# Tuning a minibinder against a Negativicutes helical domain

The starting design is a 65-residue minibinder that lays two helices against its target, a predicted alpha-helical domain with a conserved ER motif from Negativicutes.

Target: MDSLSVSKLNRLYWLGRYYERLSTTLSYLWDWYDVMIDGEINYPDFCRKLSIDCCYKDDKDFMHNYVFDKNNPDSLRTVADAMLGNGMVLREIIGSRTLAYLELAVMGMKSAEESDSPTLPLQRVIDFIMAFRGSYDDMIDDENVRNIIKCAAGVERLSLYLRLGWHLDSVKSEIGKLMKRMNRTSLQPSHASLQVLLSAQNPETPEERKKLLDAAENLFVV

Starting design: MDEEEFRLADRLLEIINRLRNSDLSREEKSKIMARVVKAIDEGGSAEEVFELYERLMRRYERENQ

Predicted complex (target, then binder):
Amino acid sequence: MDSLSVSKLNRLYWLGRYYERLSTTLSYLWDWYDVMIDGEINYPDFCRKLSIDCCYKDDKDFMHNYVFDKNNPDSLRTVADAMLGNGMVLREIIGSRTLAYLELAVMGMKSAEESDSPTLPLQRVIDFIMAFRGSYDDMIDDENVRNIIKCAAGVERLSLYLRLGWHLDSVKSEIGKLMKRMNRTSLQPSHASLQVLLSAQNPETPEERKKLLDAAENLFVV
Amino acid sequence: MDEEEFRLADRLLEIINRLRNSDLSREEKSKIMARVVKAIDEGGSAEEVFELYERLMRRYERENQ
């Protein structure tokens, strides 16, 4: 197992958290768009579930400013900028080609903000994140590095599913993936979180969701 | 009971640490963890899970000799 500085381990972990937050949240909004075609979106409920301020005037204001406002600390643009910031610090570890996909994703966010029809440019953002994911098995030789990023992404995906009440039938499977992967990393798992997660079933109540969410968010000492 | 869950988490942490420090290949470590996680999912006790792990470790170590 290769030694990795505490600072760089933290950066790798949050790179994984942020790229998955961007990707999975965009995917949620796409599914939500399909529901919205026949009705209205409940963006106040979304904000409550994610514990973010609901300061939007209407559906269109939410969909634009939650996605693109670089001065909003909760926005997807802020998440994308944080993702790229970590990638830039990690350039020597993740490599220039892998970093380029993160740069292209942020450029895609900027381009989509200026577009009259942002859905196609946002699809390109998703495509660049997919390219980033597809490249790190080929471009990053260090098994510890690759699997820290993958574990962090798994934690983020699990957290979002639990917060949003989305894909709850996949929660147990996502926990299993984390359990299988963590021995290939230098991440230190919390015993208390493992105790909760190992006995988990797909949650059926808000209380079960909260218990699993707290365990997932604290799973790794980073 | 919380006691059994505690013991299971404790054993899983030990398995993770031993696999990290072993000379097994990536594929062998992955196969062992998959079997361990499956045993946990099927309701295996902490003792049963750890015994399975030890049998698998002995088998793969012999095959690498």

The binder's first helix runs along target residues M182 to S199, while its second reaches target E143, K172, M179 and K180. All structures and binding changes here are computed predictions rather than laboratory observations.

## Trial 1

Where does L8→R + V37→I stand against the starting design? Level with it in predicted binding, so the start remains the running best.

Binder position 8, in the first helix, only grazes target L198 either way. In the second, isoleucine rests against target M179 and K180 as valine does. Binder D41 gains a salt bridge to target K172, without evident benefit.

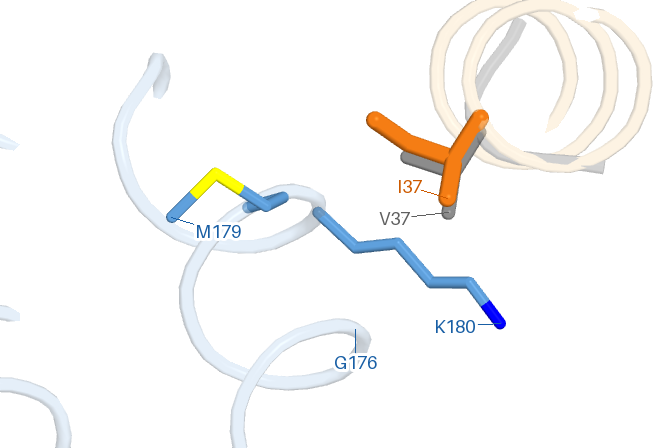
V37→I beside target G176, M179 and K180, with the old side chain gray, the new one orange and target residues blue. Here and below, any dashes link polar atoms that lie close in one sampled model; some don't hold up in repeat predictions, and the text doesn't count them.

## Trial 2

Is L19→H at least as good as the running best? No, it is predicted to fall short.

The first-helix leucine lies against target N183, and with histidine the binder cannot be reliably placed. A polar ring may suit this spot poorly.

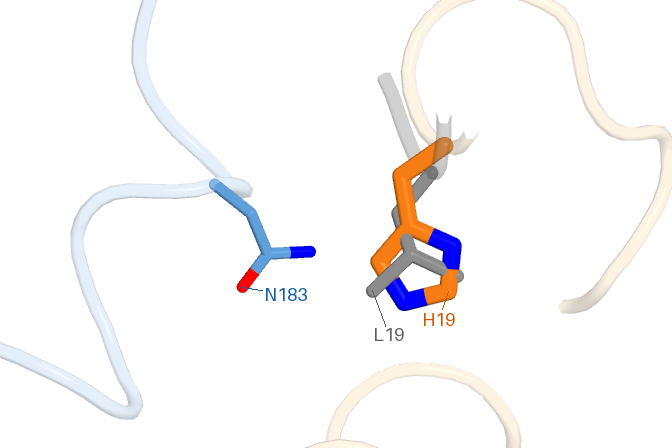
L19→H, overlaid on the earlier pose, beside target N183.

## Trial 3

Does R20→W + R26→N push affinity up or down? Down, according to the prediction.

Binder R20 hydrogen-bonds to the target's loop backbone at T185 and L187, and binder R26 forms a salt bridge with target E143. The variant has no dependable pose, and losing either arginine could be responsible.

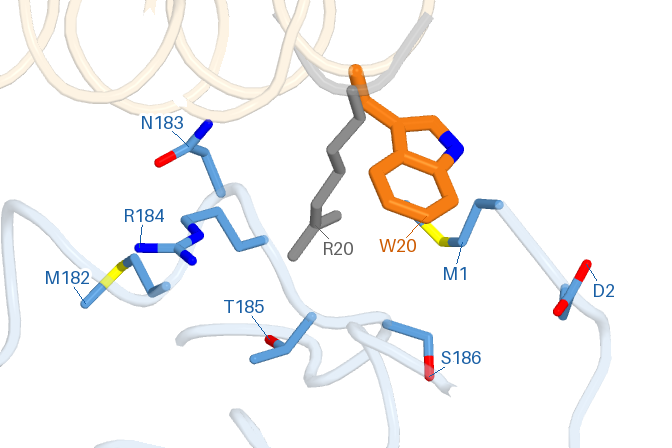
R20→W, overlaid on the earlier pose, near target M1, N183 and T185.

## Trial 4

Is D2→E worth synthesizing for tighter binding? Likely so: it is predicted to bind better and becomes the running best.

Both acids, at the start of the first helix, merely brush target Q195. Elsewhere, binder R20 gains a hydrogen bond to the backbone of target M182, but the local contacts do not explain the improvement.

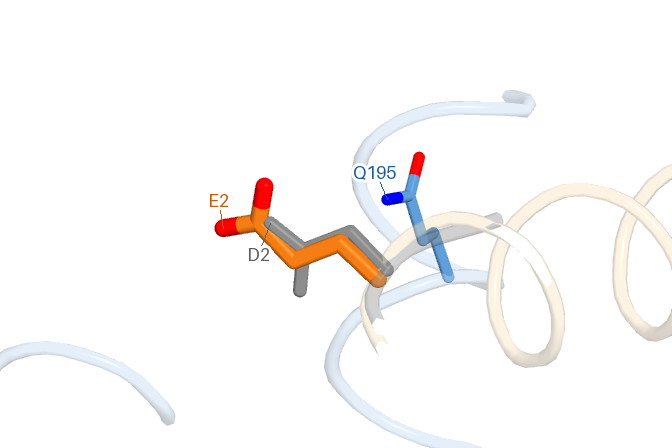
D2→E beside target Q195.

## Trial 5

Does L12→F + S30→N hold the target more firmly than the running best? Yes, far more firmly as modelled, and both substitutions carry forward.

In the first helix, leucine reaches only target L198, whereas phenylalanine also meets M179, M182 and L194, plausibly filling a hydrophobic hollow. In the second, asparagine settles against target R184, which serine hardly reaches. Binder E5 loses its hold on target S199. The gain belongs to the pair, since neither is tested alone.

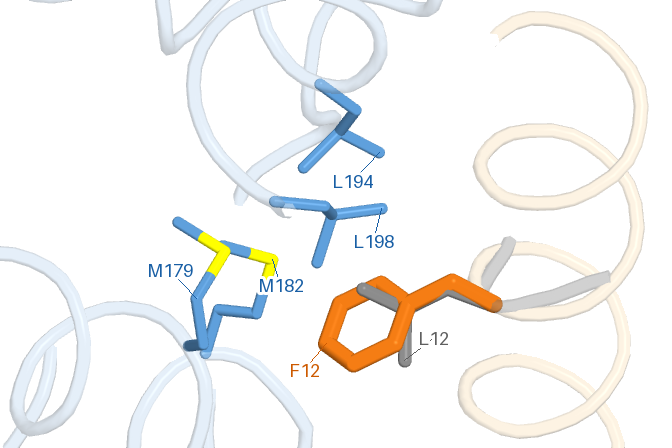
L12→F among target M179, M182, L194 and L198.

## Trial 6

How does R26→Q + D41→Q compare with the running best? It comes out ahead in predicted binding, and both second-helix substitutions are kept.

Binder Q26 trades the salt bridge with target E143 for a hydrogen bond to target N183, and removes a positive charge near target R146. Binder Q41 keeps the contact with target K172 and adds backbone-mediated hydrogen bonds to it. Less repulsion, new hydrogen bonds or both may help.

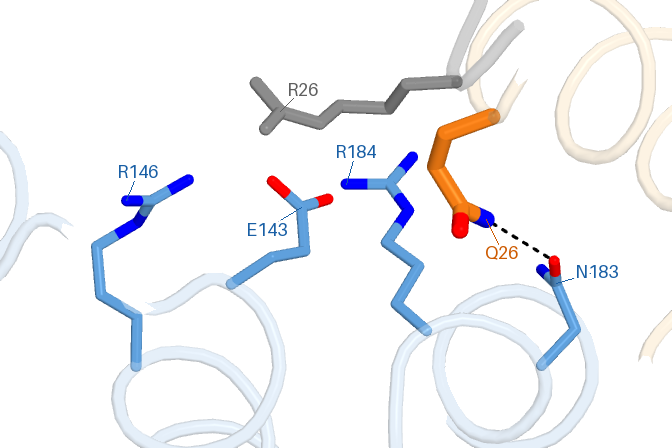
R26→Q with target E143, R146, N183 and R184.

## Trial 7

Does F6→E + L8→W clear the bar set by the running best? No, its computed binding falls far short.

In the first helix, F6 lies against target H191 and Q195, which glutamate scarcely contacts. Tryptophan keeps position 8 against target L198 and adds S199. Losing the aromatic contact is a plausible cause, though tryptophan's bulk could also hurt.

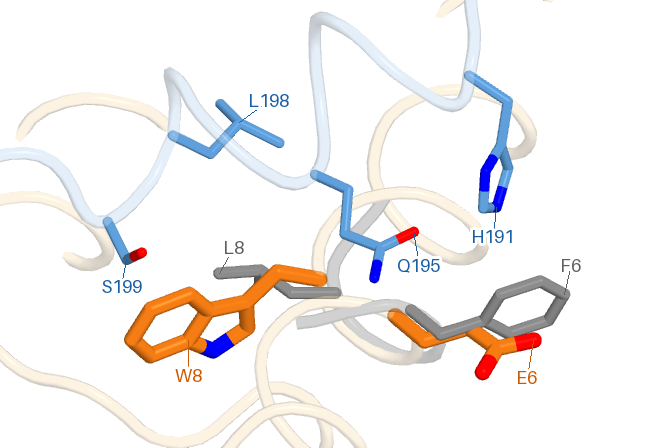
F6→E + L8→W beside target H191, Q195, L198 and S199.

## Trial 8

Which way does D10→S move affinity? Neither way, the prediction suggests, so D10 stays.

Both first-helix side chains hydrogen-bond to target H191, so the charge seems dispensable. Small shifts elsewhere, including binder Q26 meeting target E143 and R184 and binder F12 leaving target M182, bring no net change.

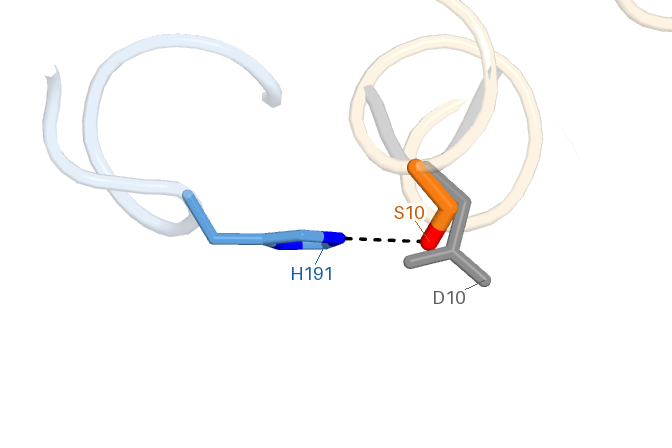
D10→S beside target H191.

## Trial 9

If tighter binding is the goal, is F12→M + R20→K worth making? No, it is expected to bind far worse.

Of phenylalanine's target partners, methionine retains only L198. Lysine still bonds to the target backbone at T185 but loses L187 and S186, perhaps because it lacks arginine's broad, branched array of hydrogen-bond donors. Binder Q26 also loses its bond to target N183. Either substitution could drive the drop.

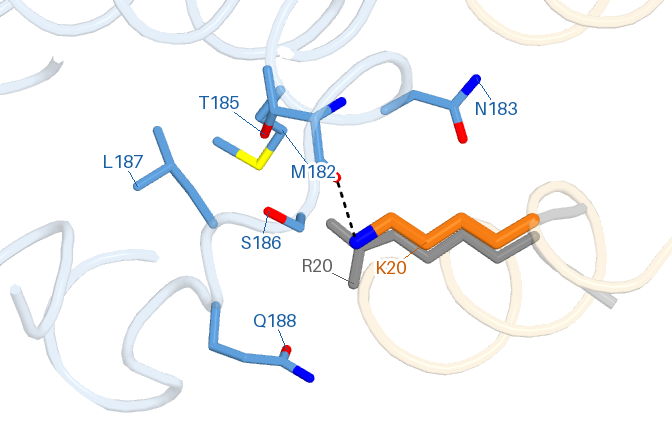
R20→K beside target T185, S186 and L187.

## Trial 10

Would R20→M + N30→L grip the target more firmly? No, the predicted grip is much weaker.

In the running best, R20 bonds to the target loop's backbone and N30 to target N183 and R184. Neither hydrophobic replacement can supply those bonds, which may be why no convincing bound arrangement emerges.

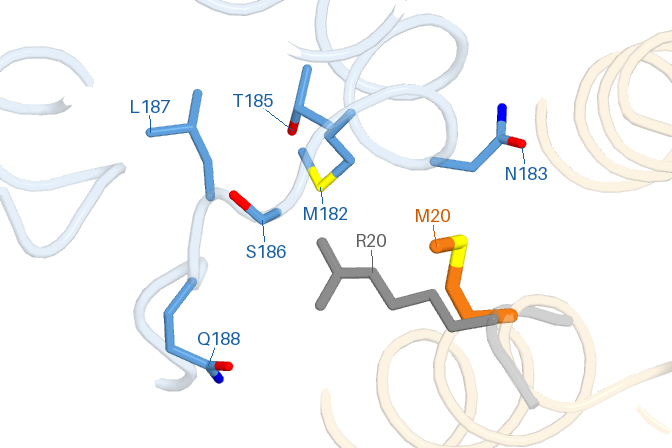
R20→M, overlaid on the earlier pose, near target T185, S186 and L187.

## Trial 11

Where does K38→E land relative to the running best? Level in computed binding, and it is not kept.

Neither residue at this second-helix position makes lasting contact with the target, which probably explains why reversing the charge matters so little.

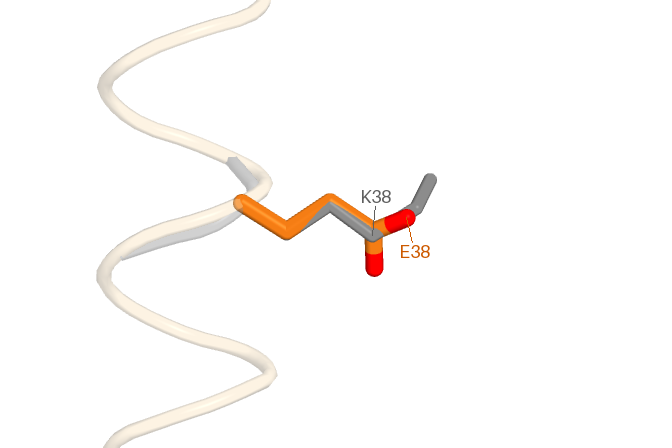
K38→E, with no target residue near enough to draw.

## Trial 12

Does A34→F at least equal the running best? Yes, it is predicted to match it, without replacing it.

The ring extends from the second helix onto target K180, which alanine only skims, and binder I16 regains contact with target N183. Leaning on a flexible lysine may simply add little.

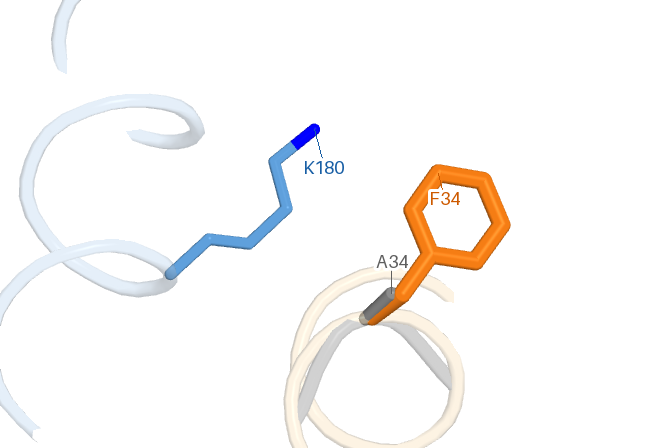
A34→F beside target K180.

## Trial 13

Does E5→A raise or lower affinity? Neither, as modelled, so E5 remains.

Both residues sit against target Q195 from the first helix, suggesting that this contact does not need the acidic group.

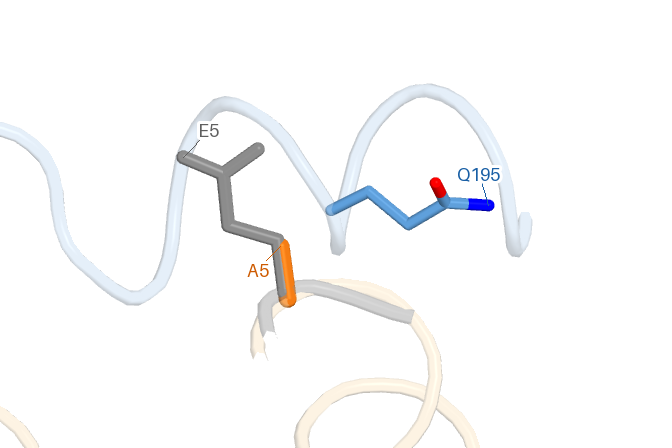
E5→A beside target Q195.

## Trial 14

Does F12→W + K29→R merit synthesis as a tighter binder? No, its predicted binding is worse.

Tryptophan meets the same hydrophobic target residues as phenylalanine, and second-helix position 29 stays at the fringe of target N183. The contacts leave the loss unexplained. The larger ring may fit less comfortably, but its effect is not isolated.

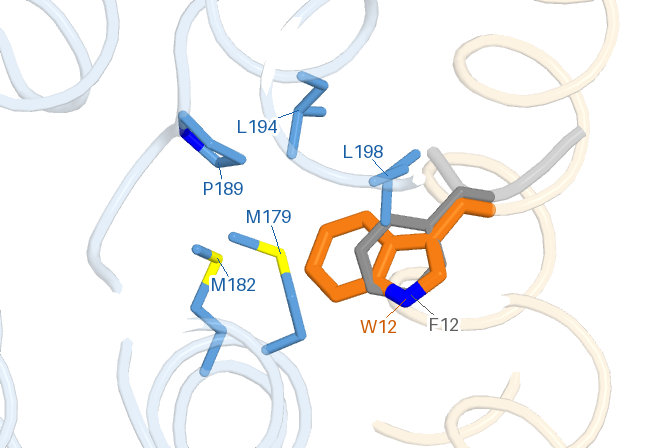
F12→W among target M179, M182, P189, L194 and L198.

## Trial 15

Does L13→Y leave the target more firmly bound? No, less firmly, by prediction.

The first-helix leucine nestles against target P189, H191 and L194. Tyrosine keeps only P189 while adding a hydrogen bond to target Q188, and binder D10 loses its bond to target H191. The new bond apparently cannot repay the lost fit.

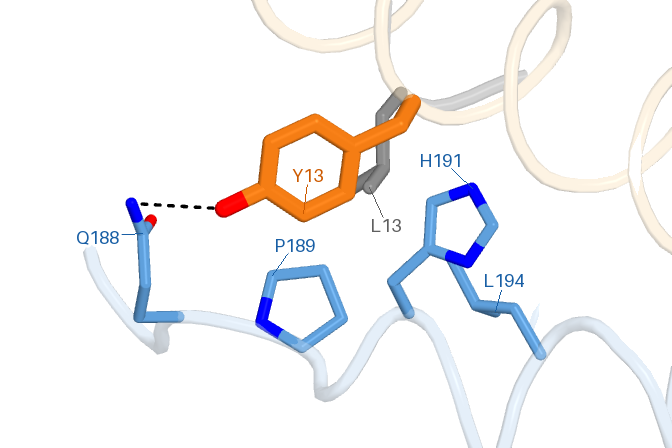
L13→Y with target Q188, P189, H191 and L194.

## Trial 16

Where does F6→Y + F12→R stand against the running best? Far behind it in predicted binding.

Tyrosine adds a hydroxyl to the ring that meets target H191 and Q195, and arginine puts a charge where phenylalanine meets the target's methionines and leucines. Burying that charge seems the likelier problem, but the variant has no trustworthy pose and the substitutions come together.

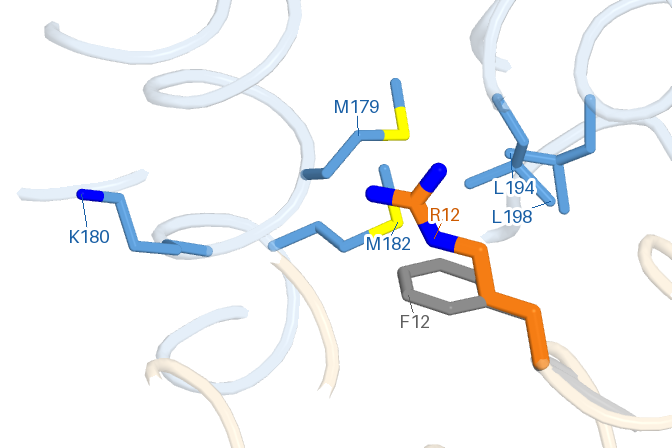
F12→R, overlaid on the earlier pose, near target M179, M182, L194 and L198.

## Which design is best overall?

The design from trial 6, carrying D2→E + L12→F + R26→Q + S30→N + D41→Q, is best, with predicted binding far better than the start's.

Final design: MEEEEFRLADRFLEIINRLRNSDLSQEEKNKIMARVVKAIQEGGSAEEVFELYERLMRRYERENQ

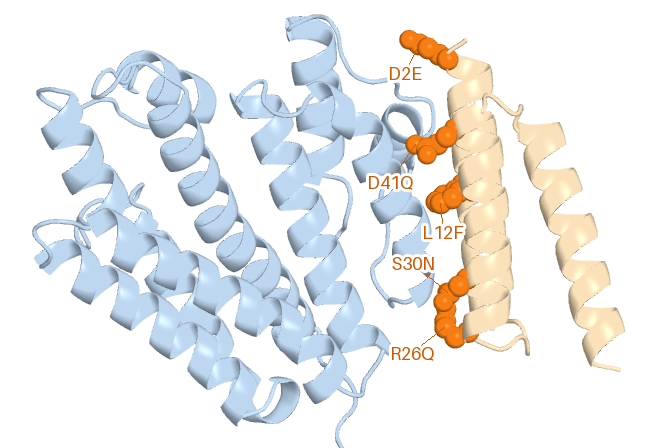
The final complex, with the target pale blue, the binder pale orange and the substituted side chains as orange spheres.

## What does this target want from a binder?

The predictions favor a hydrophobic face on the first helix: phenylalanine at 12 against target M179, M182, L194 and L198, leucine at 13 against target P189, H191 and L194, and probably phenylalanine at 6 against target H191 and Q195. They also favor leucine at 19 and, for unclear reasons, glutamate at 2.

Around that face, they favor hydrogen-bonding side chains: arginine at 20 for the target's loop backbone, and neutral amides at 26, 30 and 41 for target N183, R184 and K172. The substitutions tried at binder positions 5, 10, 34, 37 and 38 make little difference.

The predictions argue against histidine at 19 and tyrosine at 13. With less certainty, since the evidence comes from paired substitutions, they also argue against replacing R20 or exchanging F12 for a flexible, larger or charged side chain.